The target is 2-amino-4-hydroxy-6-hydroxymethyldihydropteridine pyrophosphokinase from Jiulongibacter sediminis.

Target sequence: MQQNPLTNKKHRAFLALGSNLGDRQKTLLQTVGLIERRIGQVSQKSSVIETPAWGVTDLPDYLNQVLEVYTELWPLDLIKTTLEIENELGRERKQKWGSRSIDIDILYFNDWHFSTPGLIIPHPFIAQRDFVLRPLCEIASDFEHPVLKQNNFSLFSGLKHEQ

Starting binder sequence: SKMTVKEMKELYEEMAEEDPDFDAAAYLSDDEELEKIVDELAEERGGFSPELMMALMKVMGSLKDRNMDPEDYRRFLEQAVEYLEEEIKNR

Backbone model:
């Protein structure tokens, strides 16, 4: 096993959680616990909000939450780990409709900007999603989007004018 | 066969001359510092296959708006090498 040369460096990441199947609150709590064990310290949690599953009347509403996490993982291990968590919780639920028990999106990683297979940082849709910006503003309103050069409060205000 | 970043760039530029729909810029970085880092990593590891180098050059091209420190560039690229090697092995 290779010794990780990054063991003592902490990175600041923001993760968006979404759950719309089964016991959504329990799923969010289980997910936060797995994140703390496998990824790093959850230093802030937004409140949980409920948003409609737009466009499909059969789907339940989403519970959404945003976390600030400090992690020693670098971005490609982070996305690998979040996908593993999603798969484990989705596997327990036998997902059959293209929906998963939990969605974990990486919103920001430090103030970095890059694209790799399977990961784009910052997340490309932050500025378009009320269910992301609203909880982000609870815990990181002044954090500047590294590409758009606006903080989350400004992005959220811009989105509300486009309703 | 093992290619440097410069040799791969020349190949992509030739491909773009032969196919006007091929976008060589999607695979190229303008940053000589990143190119040097990739070539140094390749030398340390006995060279990269053309598949690995191609994939790594796409990652390099995505770093156009850089908020990383130079040391972080190198560490990020080292992780990307490990990730891409595993991806290629599992194809």
């Amino acid at each position: 096993m290779q010794q990780n040369p990054l063991t003592n460096k902490k990175h600041r990441a923001f993760l968006a959680l979404g759950s719309n199947l089964g016991d959504r609150q329990k799923t969010l709590l289980q997910t936060v616990g797995l994140i703390e064990r496998r990824i790093g310290q959850v230093s802030q949690k937004s409140s949980v909000i409920e948003t409609p599953a737009w466009g499909v009347t059969d789907l339940p509403d989403y519970l959404n939450q945003v976390l600030e996490v400090y992690t020693e993982l670098w971005p490609l291990d982070l996305i690998k780990t979040t996908l593993e968590i999603e798969n484990e919780l989705g596997r327990e639920r036998k997902q059959k409709w293209g929906s998963r028990s939990i969605d974990i999106d990486i919103l920001y990683f430090n103030d970095w900007h890059f694209s790799t297979p399977g990961l784009i940082i910052p997340h490309p849709f932050i500025a378009q999603r009320d269910f992301v910006l609203r909880p982000l503003c609870e815990i990181a309103s002044d954090f500047e989007h590294p590409v758009l050069k606006q903080n989350n409060f400004s992005l959220f205000s811009g989105l509300k004018h486009e309703q | 066969s093992k290619m440097t970043v410069k040799e791969m760039k020349e190949l992509y530029e030739e491909m773009a001359e032969e196919d006007p729909d091929f976008d060589a810029a999607a695979y190229l970085s303008d940053d000589e510092e990143l190119e040097k880092i990739v070539d140094e990593l390749a030398e340390e590891r006995g060279g990269f296959s053309p598949e690995l180098m191609m994939a790594l050059m796409k990652v390099m091209g995505s770093l156009k708006d850089r908020n990383m420190d130079p040391e972080d560039y190198r560490r990020f690229l080292e992780q990307a090498v490990e990730y891409l090697e595993e991806e290629i092995k599992n194809r």

Every structure here is a computer model, and every effect on binding is predicted from those models rather than measured.

Problem: If you try S62N/L63F/F76N in the binder, what predicted outcome for binding do you anticipate?

Solution: A decline, with no reliable docked arrangement. In the starting binder, S62 of helix 3 hydrogen-bonds to the backbone of target S115, and L63 rests on target F114. From helix 4, F76 nestles against the target's W74, P75 and F114. Asparagine probably suits that greasy patch poorly, but the three replacements cannot be judged separately.

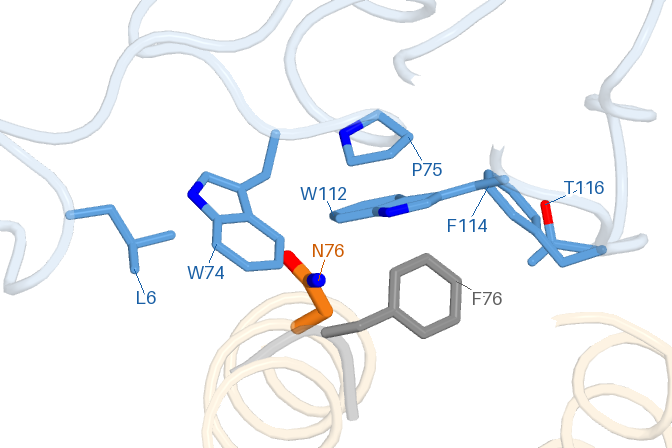
Binder F76N, overlaid on the earlier pose near target W74, P75 and F114, with the old side chain gray, the new one orange and target residues blue. Each close-up shows one of several predicted models, with close polar atoms joined by dashes; only those that persist from model to model count as bonds in the text.

Problem: After D65G/L84T/E86A, is the binder predicted to attach better than the best design so far?

Solution: No, about as before. The binder's loop residue D65 leans on target H113, which glycine only grazes, but neighboring K64 gains a backbone hydrogen bond to that histidine, perhaps compensating. In helix 4, T84 loses leucine's faint touch on target P117, and position 86 makes no lasting contact either way. The starting design stays.

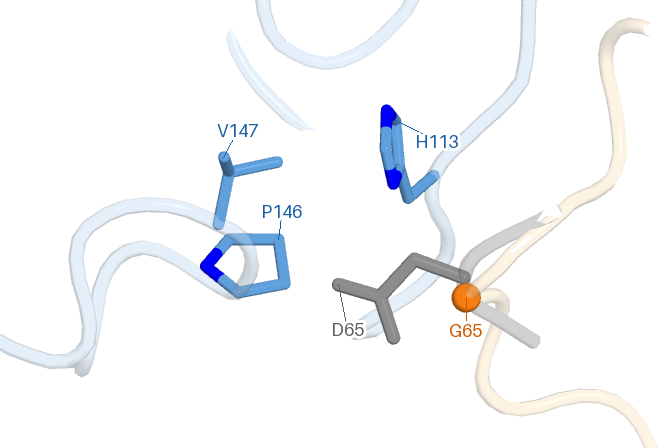
Binder D65G beside target H113, P146 and V147.

Problem: For predicted binding, is the S1Q variant an upgrade or a downgrade?

Solution: Neither; a sideways move, and it is not kept. The binder's first residue has no steady contact with the target as either serine or glutamine.

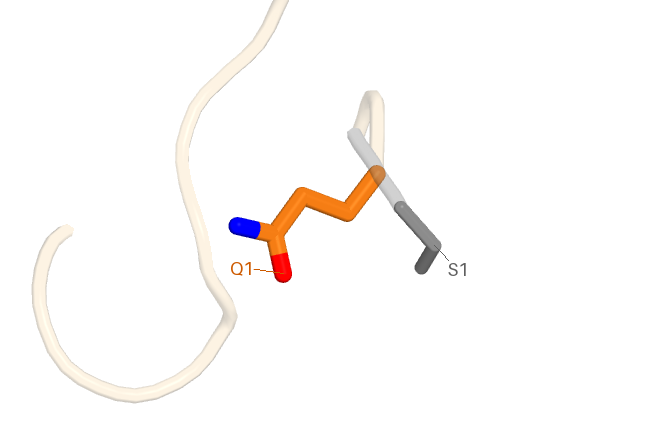
Binder S1Q, with no target residue near enough to draw.

Problem: If you try Q79I/Y83L, what do you expect the model to say about binding?

Solution: A decline, and the binder's placement becomes uncertain. Its Q79, in helix 4, lies against target W74 and L76 and hydrogen-bonds to target D77 and the L76 backbone. Binder Y83 also covers that leucine. Isoleucine cannot make those side-chain bonds, and leucine has less reach than tyrosine, so either replacement could be responsible.

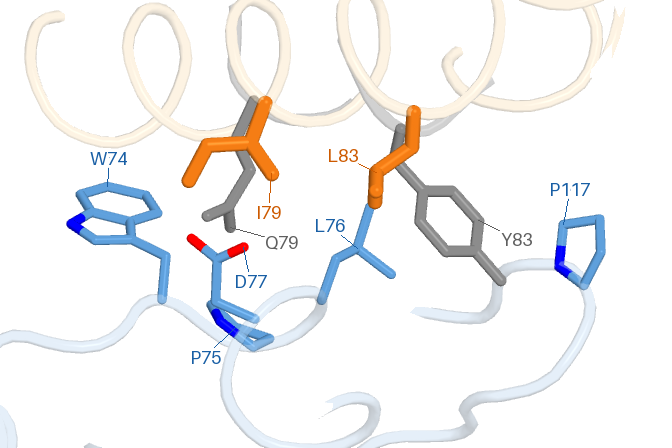
Binder Q79I/Y83L near target W74, L76, D77 and P117.

Problem: Does F76L/E82D make the modelled binder attach better than before?

Solution: No, about as before, so the starting design remains. At binder position 76, leucine touches the same target residues as phenylalanine: W74, P75 and F114. This suggests that a hydrophobic side chain suffices without an aromatic ring. Binder position 82 has no regular partner as either acid.

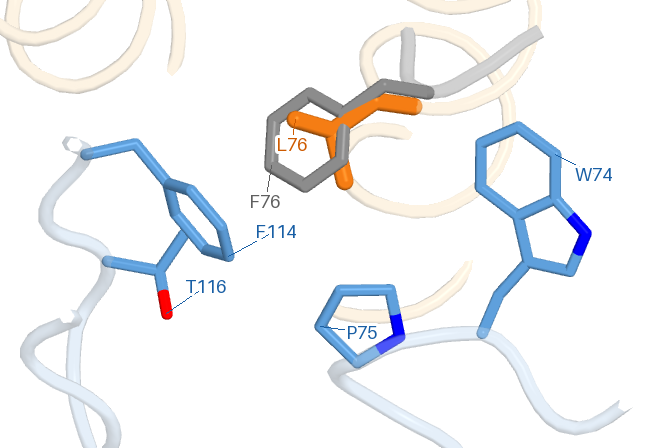
Binder F76L against target W74, P75 and F114.

Problem: Is D72M/F76Q/E86Q a predicted upgrade or downgrade?

Solution: A downgrade, with no dependable binding pose. Binder D72, in helix 4, forms a salt bridge with target K9 and sits against target W74 and W112. Methionine removes the charge, while glutamine at binder position 76 brings a polar group to the hydrophobic patch. Both are plausible costs, whereas binder E86 has no stable contact to lose.

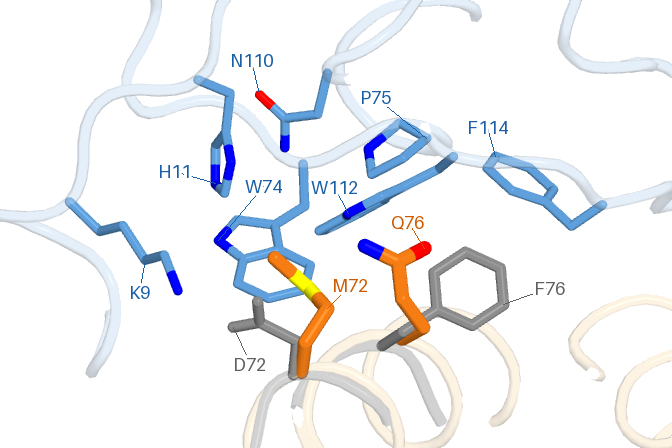
Binder D72M/F76Q, overlaid on the earlier pose near target K9, W74, W112 and F114.

Problem: What computed outcome do you anticipate from L63G/M68F?

Solution: Essentially no change, and neither replacement is kept. Glycine at binder position 63 gives up the packing on target F114 and only brushes target H113. In the binder's loop, F68 covers target W112 and F114 just as methionine does. Either the leucine is dispensable or the new ring makes up for it.

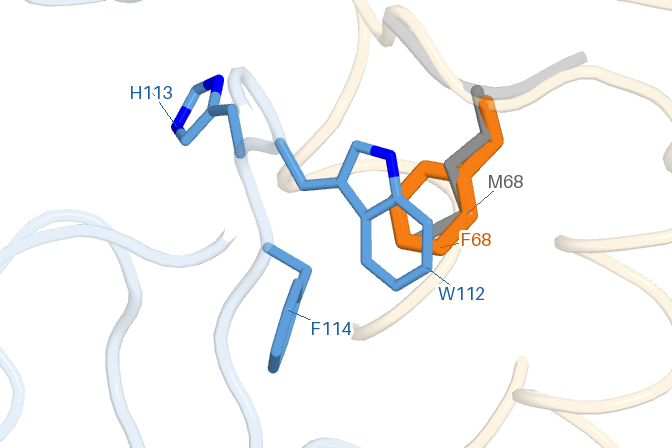
Binder M68F beside target W112, H113 and F114.

Problem: After F76H/E86L, is the binder expected to attach better?

Solution: No, less well, and the model cannot place it with confidence. Histidine keeps a ring at binder position 76 but offers polar nitrogens to target W74, P75 and F114. Binder E86 makes no steady contact, so suspicion falls on the histidine. Variants with asparagine, glutamine or histidine here all decline while the one with leucine holds, although each carries other replacements.

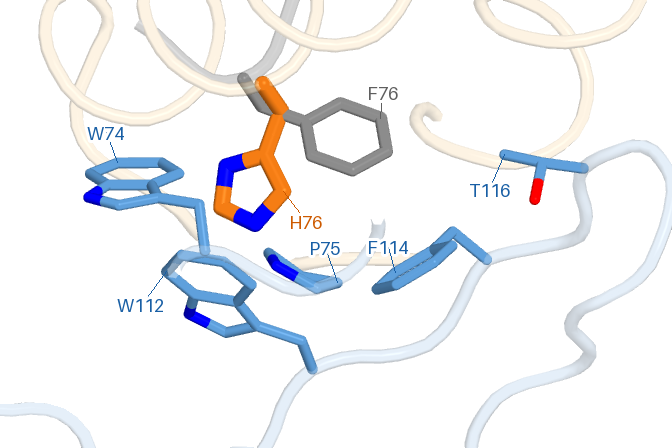
Binder F76H, overlaid on the earlier pose near target W74, P75 and F114.

Problem: For modelled binding, is R66S an upgrade or a downgrade?

Solution: A large upgrade, and it becomes the best design so far. R66, in the loop between binder helices 3 and 4, has no lasting hold on the target. With serine there, the binder's backbone hydrogen-bonds to the backbone of target H113, although binder N67 and D72 lose their packing on target W112. Because the new bond joins main chains, the small residue probably helps by letting the loop settle against the target.

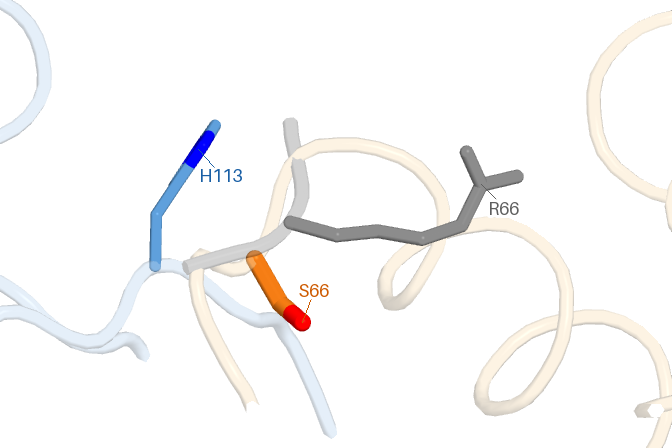
Binder R66S next to target H113.

Problem: If you now try V59N/S62N/S66P, what prediction do you anticipate?

Solution: A steep decline, with no trustworthy pose. In binder helix 3, V59 rests on target T116, while S62 fits against target F114 and S115 and bonds to the latter's backbone. Asparagine is more polar than valine and bulkier than serine. Proline restricts the loop and lacks an amide hydrogen, which could disrupt the backbone pairing with target H113. Any of these may contribute.

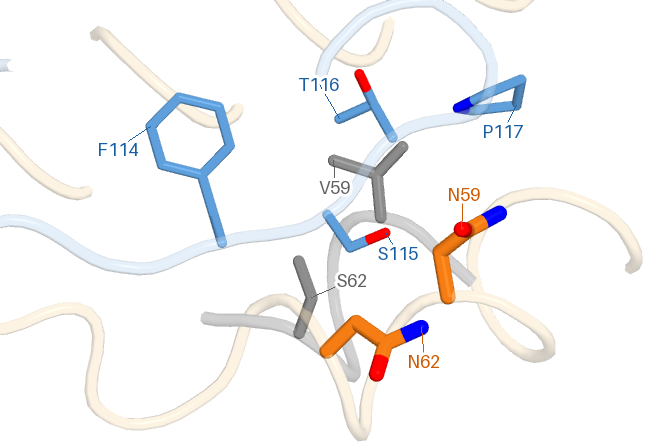
Binder V59N/S62N near target F114, S115, T116 and P117.

Problem: With S1Q/G61A/E87L, does the modelled binder attach better than the best design so far?

Solution: Yes, it attaches better, and all three replacements carry forward. Binder E87 has no steady partner, but leucine at this spot in helix 4 reaches target P117, and binder Y83 now meets that proline too. Extra nonpolar packing is a likely explanation. Binder positions 1 and 61 stay out of regular contact, though alanine might stabilize helix 3, so leucine cannot take sole credit.

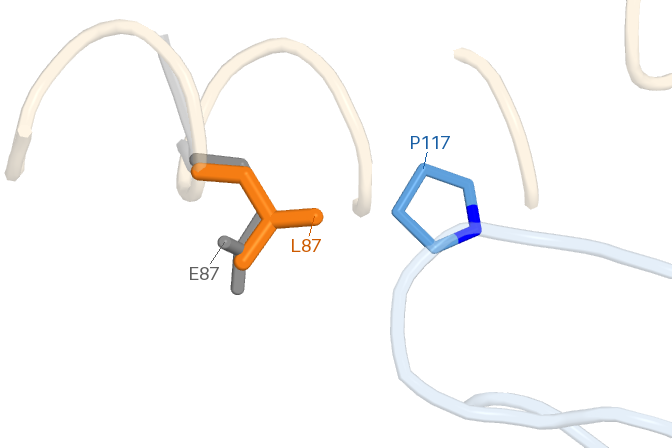
Binder E87L beside target P117.

Problem: Is L63M an upgrade or a downgrade in predicted binding?

Solution: Neither, so this variant is set aside. Binder L63 by now only skims target F114, and methionine packs against it more fully. Binder K64 gains a backbone bond to target H113, while binder S66 settles against that histidine and trades its main-chain pairing for another hydrogen bond to the same backbone. The added contacts bring no clear benefit.

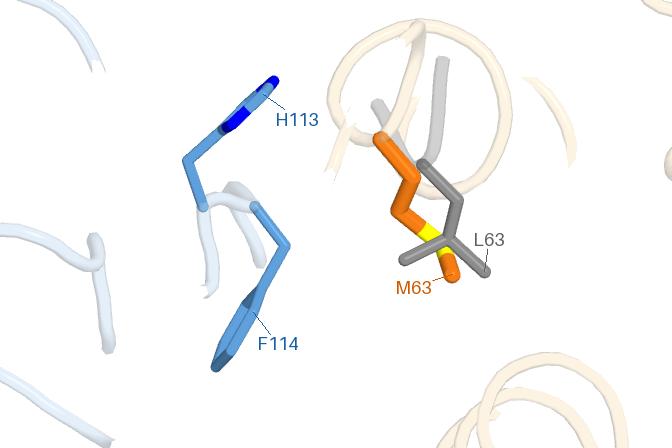
Binder L63M near target H113 and F114.

Problem: What computed outcome do you anticipate if you try L28A/L63M?

Solution: An improvement, giving a new best design so far with both replacements. Binder M63 only brushes target H113 and F114, and binder K64 and S66 rearrange as they do with L63M alone. The comparison points to L28A, alone or together with methionine. Yet that binder loop position has no steady target contact before or after, so the contacts do not explain the gain.

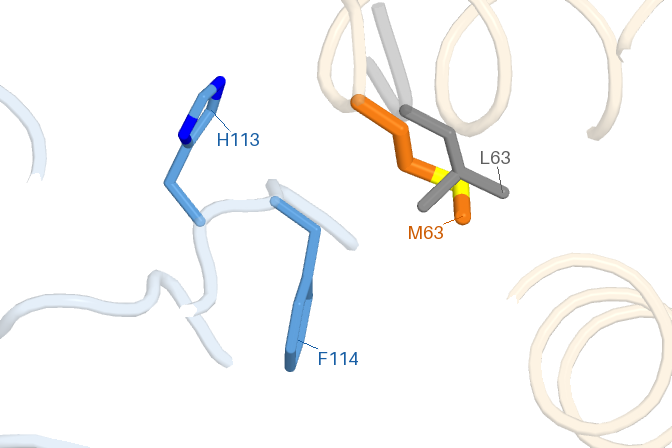
Binder L63M, in the L28A/L63M variant, near target H113 and F114.

Problem: After V59F/Q79D, is the binder predicted to attach better?

Solution: No, it attaches less well. Binder F59 keeps valine's contact with target T116 and adds target F114. However, binder D79 loses glutamine's hold on target L76 and D77 and puts a negative charge near that aspartate. The binder's loop also loses contacts with target H113 and D111. Lost bonds and repulsion may hurt, but so may the bulky ring.

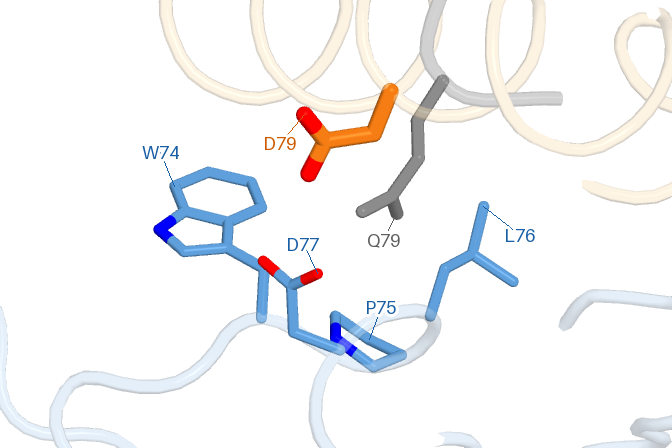
Binder Q79D near target W74, L76 and D77.

Problem: For predicted binding, is Y73K/Q79E an upgrade or a downgrade?

Solution: Neither, and the variant is not adopted. Binder E79 also loses glutamine's hydrogen bonds and sits near target D77, but it packs against target W74, perhaps thanks to its greater length than aspartate. Binder position 73 has no consistent contact, and binder S66 returns to main-chain pairing with target H113. A negative charge at position 79 thus need not cause a decline.

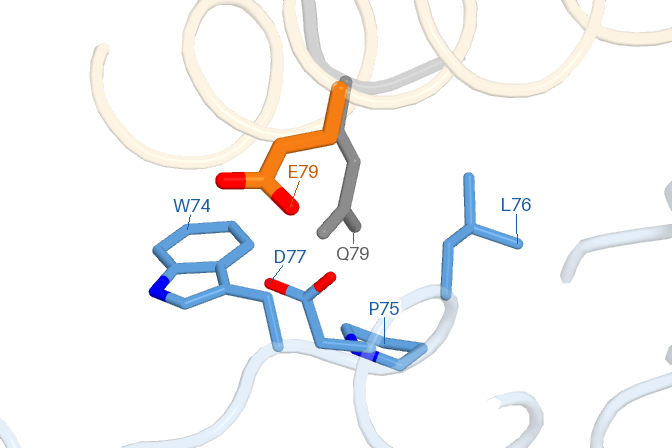
Binder Q79E near target W74, L76 and D77.

The best design overall carries S1Q/L28A/G61A/L63M/R66S/E87L. It has a confidently modelled interface and is predicted to bind far better than the start.

Final binder sequence: QKMTVKEMKELYEEMAEEDPDFDAAAYASDDEELEKIVDELAEERGGFSPELMMALMKVMASMKDSNMDPEDYRRFLEQAVEYLEELIKNR

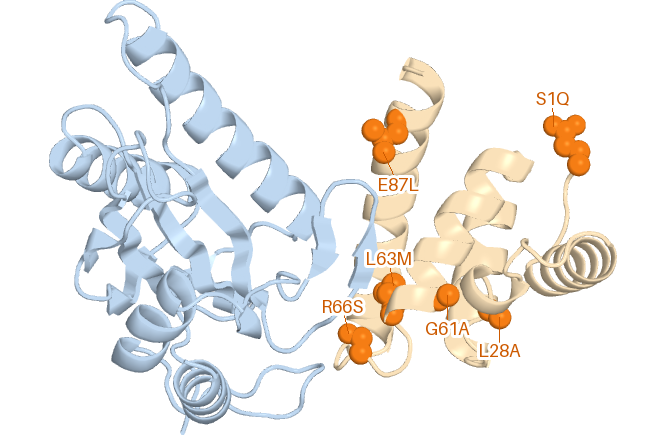
The final complex, with the target pale blue, the binder pale orange and the side chains that differ from the start as orange spheres.

What does this target want from a binder? The predictions favor hydrophobic cover for its W74, P75, W112 and F114, supplied by phenylalanine or leucine at binder position 76 and methionine or phenylalanine at 68, flanked by binder D72 and R75. They favor hydrogen bonds to the target's backbone at D111, H113 and S115, made by binder N67, K64, S66 and S62. Serine in place of arginine at 66 gives the clearest single gain.

The favored design also sets V59 against target T116, Q79 against target L76 and D77, and nonpolar surface from Y83, L84 and L87 against target P117. Glutamate appears tolerable at binder position 79, and position 63 seems permissive.

The predictions argue against polar residues at binder position 76. They also suggest caution with asparagine or phenylalanine at 59, asparagine at 62, proline at 66, methionine at 72, isoleucine or aspartate at 79 and leucine at 83, though all of these warnings come from variants with several replacements.